# A nanobody against a Pseudomonas lysozyme inhibitor domain

The target is a C-type lysozyme inhibitor domain-containing protein from Pseudomonas.

Target sequence: MKGLLALVALAALGGCSSMSSPQQNDPWNRWVCDSNAEVHWRYIDSAQKEVDVRLNQSDQVFRLKAEPGAASGTLYSNNVLAFVNKGSEGLIYWDATNDLIGRGCKAR

Starting nanobody, numbered sequentially along the chain: QVKLQESGGGLVQPGESLTLSCAVSVRIFNFERLGWYRQAPGKQREMVASIRESGSLTYLDSVKGRFTVSRDNTKNTVKLQMNSLKPEDTAIYYCNARELGDGDVYAYWGQGTQVTVSS

This is the structural model for those sequences.
Amino acid sequence: MKGLLALVALAALGGCSSMSSPQQNDPWNRWVCDSNAEVHWRYIDSAQKEVDVRLNQSDQVFRLKAEPGAASGTLYSNNVLAFVNKGSEGLIYWDATNDLIGRGCKAR
Amino acid sequence: QVKLQESGGGLVQPGESLTLSCAVSVRIFNFERLGWYRQAPGKQREMVASIRESGSLTYLDSVKGRFTVSRDNTKNTVKLQMNSLKPEDTAIYYCNARELGDGDVYAYWGQGTQVTVSS
């Protein structure tokens, strides 16, 4: 009985679990921007350090991390996509190029 | 109005070093991102190196270990130290600042400085 428990624990440590997307139970927030872009997003941790984002009808999930000390609200980015959550309104853009996806993104 | 002015470009031999400097006309500590882009003839402009307000750094893979970006908040300058230069580093280098404000994102660009590495 003790050896099987050790194997299970080792298997969990042997994976790249920090890169895994475990089961997500939180509902998605749907925001619509002035450009009509749709932003589907949710926190993945209670400390609100990370979000998942999907754009429009795409199944691609972007995992974004909070940037500490952001002056204009909470900025989340993975250096590809950036999402700013100002509470009731958001901004979303391509991080490397500054290309805007949408501003004025609000719950709908 | 935010103004960015690059300096320090020039013609060098492979393996030599250059330091680019960008003078910014306003205080820089609140920009969400400061950094350097480059554009070679016939290519798209690409991010080379940047520093976020938090101090987080990002580098183009081909320059990692050779280039270092830094900022001096007291002098309102952003620098790019370029070591071990290669002919493929030849490009116009642009200073860039990114500001978040009033529900929008703003980008400011310098005029660029030429870096040429002999082939």
């Amino acid at each position: 009985m003790k050896g099987l428990l050790a194997l299970v624990a080792l298997a969990a440590l042997g994976g790249c679990s920090s890169m895994s997307s475990p089961q997500q139970n939180d509902p998605w927030n749907r925001w619509v921007c002035d450009s009509n872009a749709e932003v589907h997003w949710r926190y993945i941790d209670s400390a609100q350090k990370e979000v998942d984002v999907r754009l429009n009808q795409s199944d691609q999930v972007f995992r974004l991390k909070a940037e500490p000390g952001a002056a204009s609200g909470t900025l989340y980015s993975n250096n590809v996509l950036a999402f700013v959550n100002k509470g009731s309104e958001g901004l979303i853009y391509w991080d490397a190029t500054n290309d805007l996806i949408g501003r004025g993104c609000k719950a709908r | 109005q935010v103004k960015l002015q690059e300096s320090g470009g020039g013609l060098v031999q492979p393996g030599e070093s250059l330091t680019l400097s960008c003078a910014v006309s306003v205080r820089i500590f609140n920009f969400e991102r400061l950094g350097w882009y480059r554009q070679a003839p016939g290519k798209q402009r690409e991010m080379v190196a940047s520093i976020r307000e938090s101090g987080s750094l990002t580098y183009l893979d081909s320059v990692k270990g050779r280039f270092t970006v830094s900022r001096d908040n007291t002098k309102n300058t952003v620098k790019l130290q370029m070591n071990s230069l290669k002919p493929e580093d030849t490009a116009i280098y642009y200073c860039n600042a990114r500001e978040l404000g009033d529900g929008d994102v703003y980008a400011y660009w310098g005029q660029g400085t030429q870096v040429t590495v002999s082939s």

All structures and binding outcomes here come from computational predictions, not from measurements.

## Around the target's Asp95 and Arg103

Step 1 makes Arg33→Lys + Asp104→Glu in the binder and ranks level with the starting design, which remains the reference. In CDR1, Lys33 keeps the salt bridge to target Asp95 and trades a hydrogen bond to Asn79 for one to the Asp95 backbone. In CDR3, Glu104 still pairs with target Arg103. Both substitutions conserve charge, which may explain the tie.

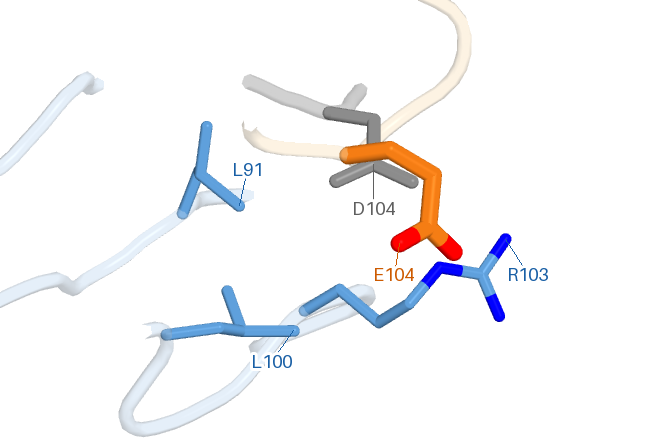
Asp104→Glu near target Leu91, Leu100 and Arg103, with the old side chain gray, the new one orange and target residues blue. The close-ups each come from a single predicted structure, whose polar contacts are dashed; the text counts only contacts that most of the models share.

In step 2, Asn30→Ser + Arg33→Lys + Ser56→Arg + Arg98→Val scores above the reference and replaces it. Arg56 in CDR2 forms a salt bridge with target Glu67, which serine only grazed. Val98 in CDR3 rests against target Asn98, giving up arginine's bonds to Asp95 and Asn98, while Lys33 now bonds to both. Position 30 makes no lasting contact. The new charge pair may help, but no substitution is isolated.

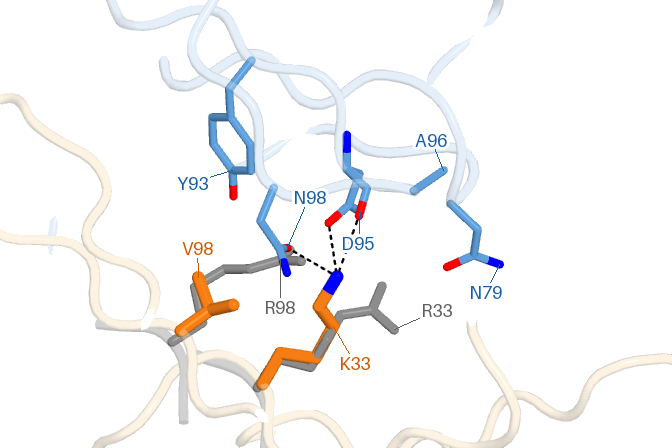
Arg98→Val + Arg33→Lys near target Asn79, Tyr93, Asp95 and Asn98.

Step 3, Lys33→Arg + Asp104→Trp, is predicted to be very harmful. Arg33 repeats lysine's contacts. Trp104 lies against target Leu100 and Arg103 but cannot form aspartate's salt bridge, and binder Asn96 loses its hydrogen bond to target Asn98. The ring's bulk may be a problem, though the arginine could contribute.

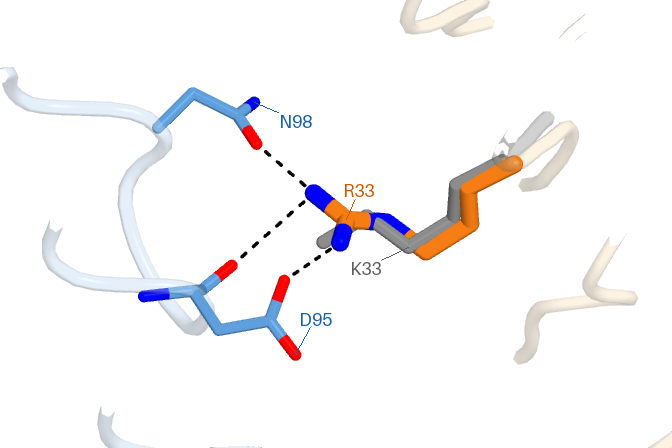
Lys33→Arg beside target Asp95 and Asn98.

For step 4, Asp104→Thr alone, the predicted effect is positive, and this design becomes the reference. Threonine stays against target Arg103 without the salt bridge, so that charge pair appears dispensable. Exposed salt bridges often yield little because water solvates both partners well, but the contacts do not show why threonine does better.

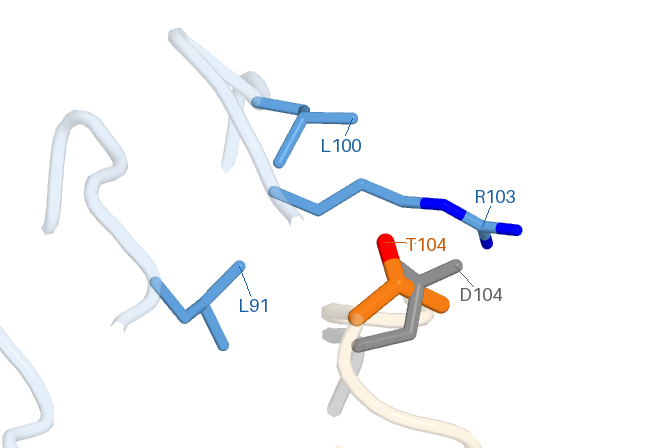
Asp104→Thr near target Leu91, Leu100 and Arg103.

## The target's Glu67, Asn79 and Tyr93

Step 5, Arg56→Lys + Leu100→Glu, ranks far worse. Previously, binder Arg56 paired with target Glu67 and binder Leu100 lay against target Tyr93. The variant cannot be placed reliably on the target, so its contacts are unknown. Putting a charge into a hydrophobic contact is a plausible cost, although the lysine may matter too.

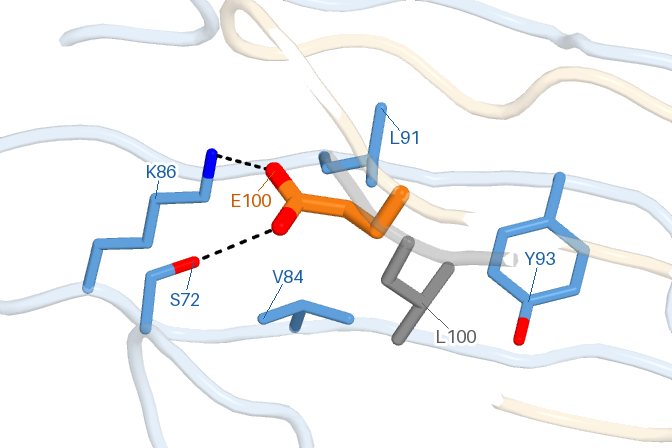
Leu100→Glu near target Val84, Lys86, Leu91 and Tyr93.

Thr58→Val + Thr104→Asp, step 6, is predicted to be harmless but no help, so the reference stands. Val58 in CDR2 settles against target Asn79, which threonine hardly reached, and Asp104 restores the salt bridge to Arg103. Since aspartate ranked below threonine in step 4, valine may be offsetting a loss.

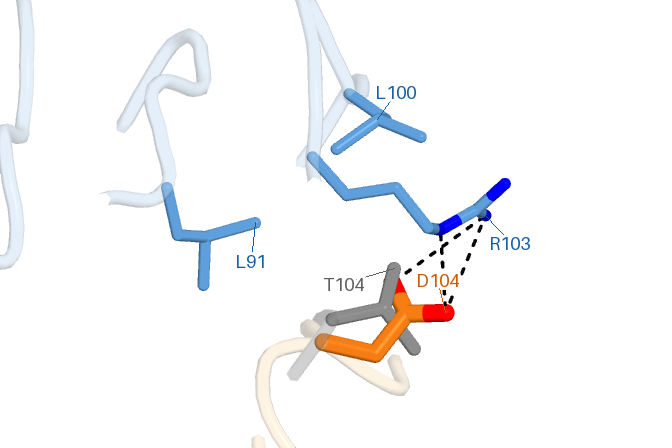
Thr104→Asp near target Leu91, Leu100 and Arg103.

## The target loop at Ala71 and the CDR3 contacts

Step 7, Glu53→Arg + Glu99→Arg, ranks better and is carried forward as the reference. Neither glutamate had a lasting target contact. Arg53 in CDR2 now leans on target Ala71, while Arg99 in CDR3 stays uninvolved. Binder Glu32 also no longer sits close to the like charge of target Asp95. A more positive binder may suit a site containing Glu67 and Asp95, but the two substitutions cannot be separated.

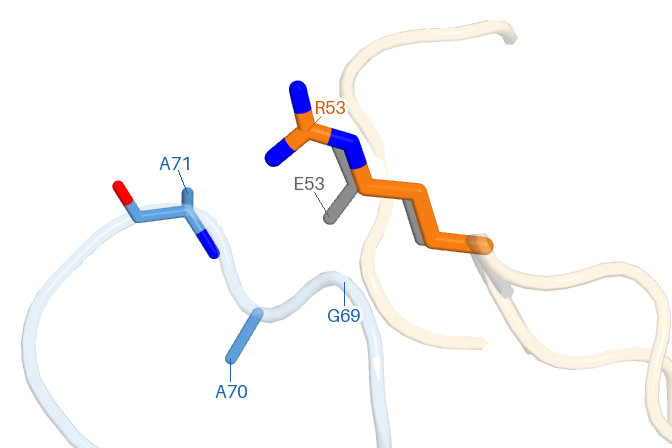
Glu53→Arg beside target Gly69, Ala70 and Ala71.

Step 8 restores four starting residues, Lys33→Arg + Arg53→Glu + Arg56→Ser + Thr104→Asp, and scores far below the reference. Glu53 loses the contact with target Ala71. Ser56 offers Glu67 only a hydrogen bond, where arginine made a salt bridge and also bonded to Asn79. Binder Glu32 again approaches target Asp95. Arg33 gains a bond to Asn79 and Asp104 pairs with Arg103, but these apparently cannot make up for the losses.

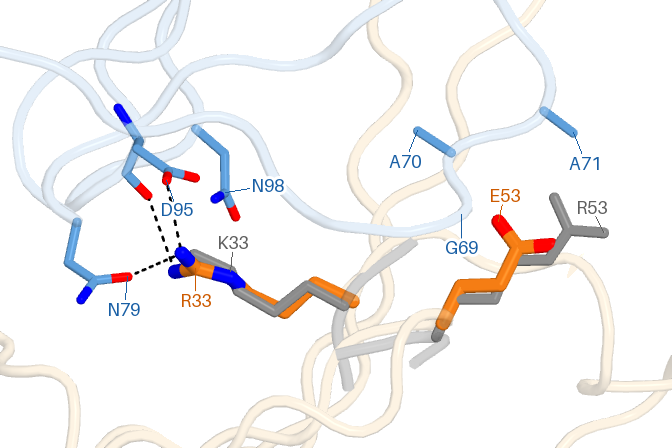
Lys33→Arg + Arg53→Glu near target Ala71, Asn79, Asp95 and Asn98.

The predicted effect of step 9, Asp102→Glu + Val105→Thr, is strongly negative. Binder residue 102 loses its backbone hydrogen bond to target Arg103 and only brushes Lys86. Thr105 is shaped like valine but polar, and it leaves the hydrophobic surface of target Tyr93 and Leu100. Binder Thr104 and Ala107 also lose their contacts while others form nearby, suggesting that CDR3 sits differently.

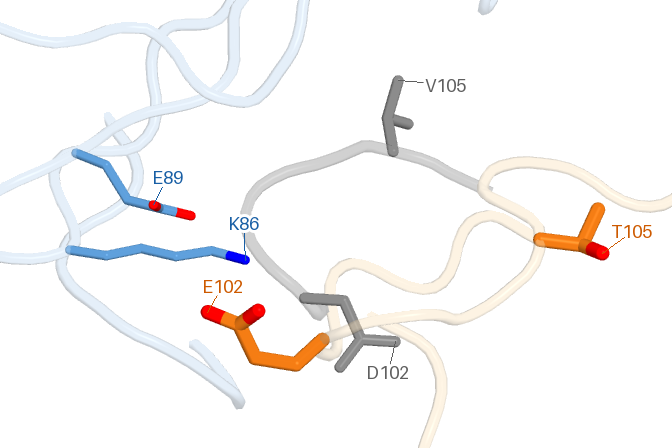
Val105→Thr + Asp102→Glu near target Lys86 and Glu89, with the old binder laid onto the new pose.

## The target surface from Glu67 to Asp95

In step 10, Arg52→Ser + Gly103→Ile falls far below the reference. Arg52 in CDR2 lies along target Glu67, hydrogen-bonds to Ser77 and Asn79, and forms a salt bridge with Asp95. The short serine reaches only Glu67. Ile103 in CDR3, like glycine, just skims the target, and binder residues 102 and 104 lose hold of Arg103. Either substitution could be costly.

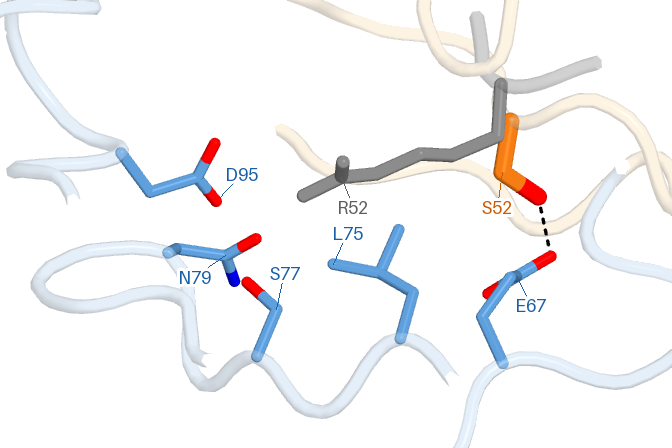
Arg52→Ser near target Glu67, Ser77, Asn79 and Asp95.

Step 11, Glu32→Trp, is predicted to be very harmful on its own. Glutamate in this CDR1 position rests on target Leu75, whereas tryptophan finds no lasting contact, and binder Arg52 no longer lies along Glu67. A hydrophobic ring might seem a natural partner for leucine, but this one probably does not fit the space.

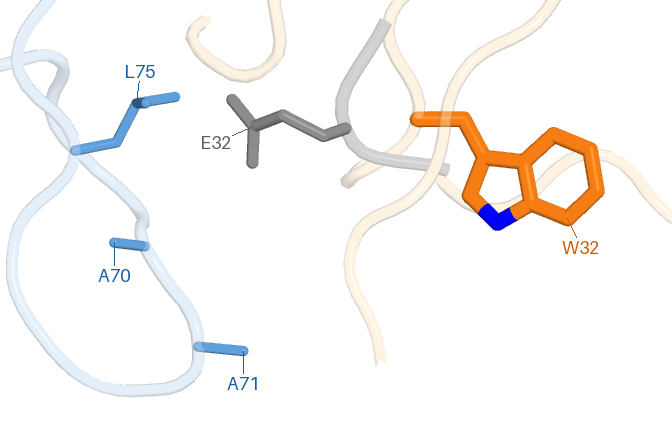
Glu32→Trp near target Ala70, Ala71 and Leu75.

Step 12 combines Arg52→Thr + Asn96→Tyr + Thr104→Phe + Ala107→Gln and ranks much worse. Thr52 bonds only to target Glu67, abandoning Ser77, Asn79 and Asp95. In CDR3, Tyr96 loses asparagine's hydrogen bond to target Asn98, while Phe104 and Gln107 keep their predecessors' partners, Arg103 and Asn98. The lost polar contacts are a likely cost, though no single substitution can be blamed.

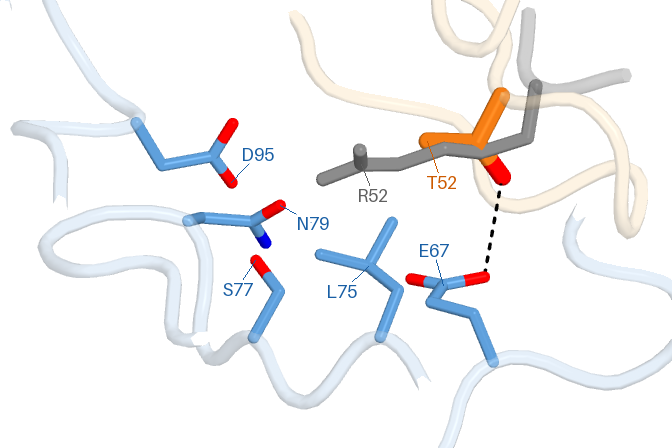
Arg52→Thr near target Glu67, Ser77, Asn79 and Asp95.

Arg56→Ser + Gly103→Leu, step 13, scores below the reference. Leu103 fits against target Val84, Lys86, Glu89, Gly90 and Leu91, and its backbone bonds to Arg103. Ser56 keeps a hydrogen bond to Glu67 but loses the salt bridge and the bond to Asn79. Added packing does not guarantee a better rank, and here the loss of arginine may outweigh it.

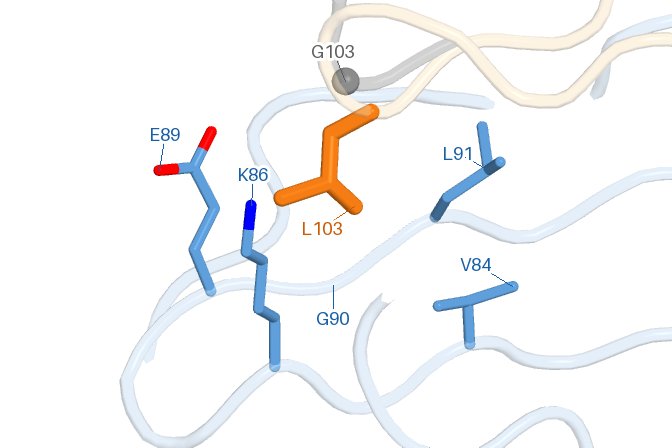
Gly103→Leu among target Val84, Lys86, Glu89, Gly90 and Leu91.

Step 14 makes only Arg52→Asn, and the predicted effect is negative. Asparagine hydrogen-bonds to target Glu67, but the links to Ser77, Asn79 and Asp95 disappear. This isolates position 52 and suggests that arginine's length, charge and multiple hydrogen-bond donors are useful together.

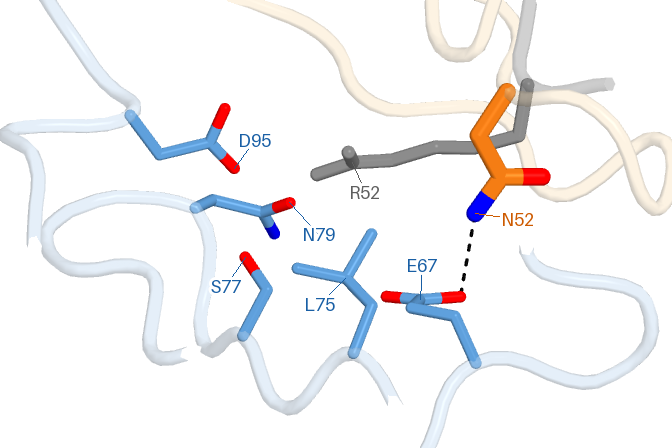
Arg52→Asn near target Glu67, Ser77, Asn79 and Asp95.

With Arg52→Lys + Gly103→Leu, step 15 ranks far worse. Lys52 forms salt bridges with target Glu67 and Asp95 and bonds to Ser77, but misses Asn79. Leu103 contacts target Lys86 and Glu89 and bonds to Arg103 through its backbone, while binder Glu32 leaves Leu75. Charge alone may not replace arginine's broad guanidinium group, but these contacts do not fully explain so large a drop.

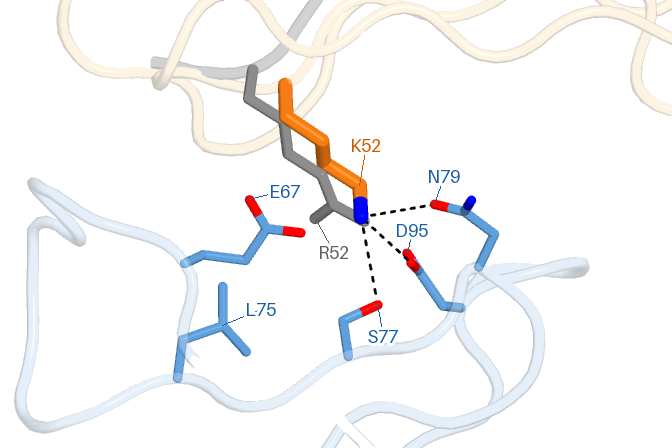
Arg52→Lys near target Glu67, Ser77, Asn79 and Asp95.

Step 16, Arg56→Lys + Val98→Arg + Gly101→Glu + Thr104→Glu, scores well below the reference, a large loss. Arg98 regains its contacts with target Tyr93, Asp95 and Asn98, and Glu104 pairs with Arg103. However, Lys56 scarcely reaches Glu67 or Asn79, and Glu101 only grazes Ala71. Binder Arg52 loses its bond to Ser77, and Glu32 nears Asp95 again. The new salt bridges seem not to repay the weakened CDR2 contacts.

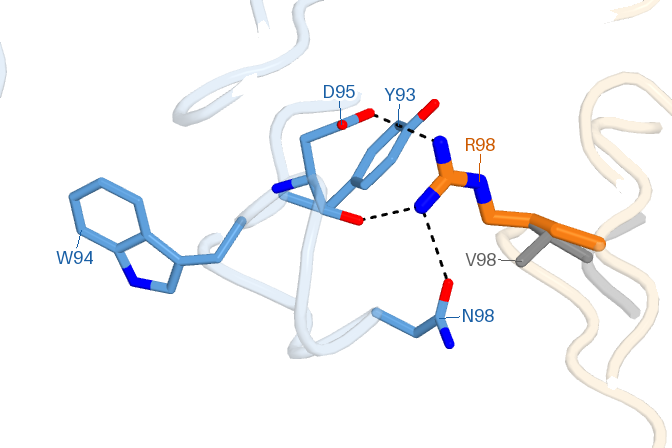
Val98→Arg near target Tyr93, Trp94, Asp95 and Asn98.

## What the target asks of a binder

The best design is the reference from step 7. It carries Asn30→Ser + Arg33→Lys + Glu53→Arg + Ser56→Arg + Arg98→Val + Glu99→Arg + Asp104→Thr, ranks far above the start, and has a confidently predicted interface.

Final sequence: QVKLQESGGGLVQPGESLTLSCAVSVRIFSFEKLGWYRQAPGKQREMVASIRRSGRLTYLDSVKGRFTVSRDNTKNTVKLQMNSLKPEDTAIYYCNAVRLGDGTVYAYWGQGTQVTVSS

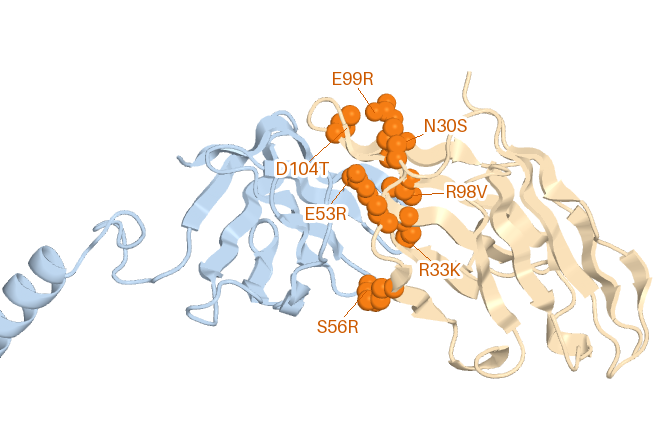
The final complex, with the target pale blue, the binder pale orange and side chains that differ from the start as orange spheres.

The predictions favor long, positive side chains facing the target's Glu67 and Asp95. Binder Arg52 has the most direct support, since it also reaches Ser77 and Asn79 and every design replacing it ranks lower. Arg56 pairs with Glu67, Lys33 pairs with Asp95, and Arg53 rests on Ala71, although evidence for these comes from combined substitutions.

In CDR3, the predictions favor keeping hydrophobic Leu100 and Val105 against target Tyr93, and Asn96, Val98 and Ala107 around target Asn98. Target Arg103 is best met by a small, neutral Thr104 and the backbone of Asp102. In CDR1, Glu32 is preferred to tryptophan beside target Leu75.

The predictions argue against shortening Arg52. More tentatively, they disfavor replacing Arg56, putting polar groups at binder positions 100 or 105, and adding bulk at 103 or 104. An extra salt bridge or a wider contact is not by itself a sign of stronger predicted binding.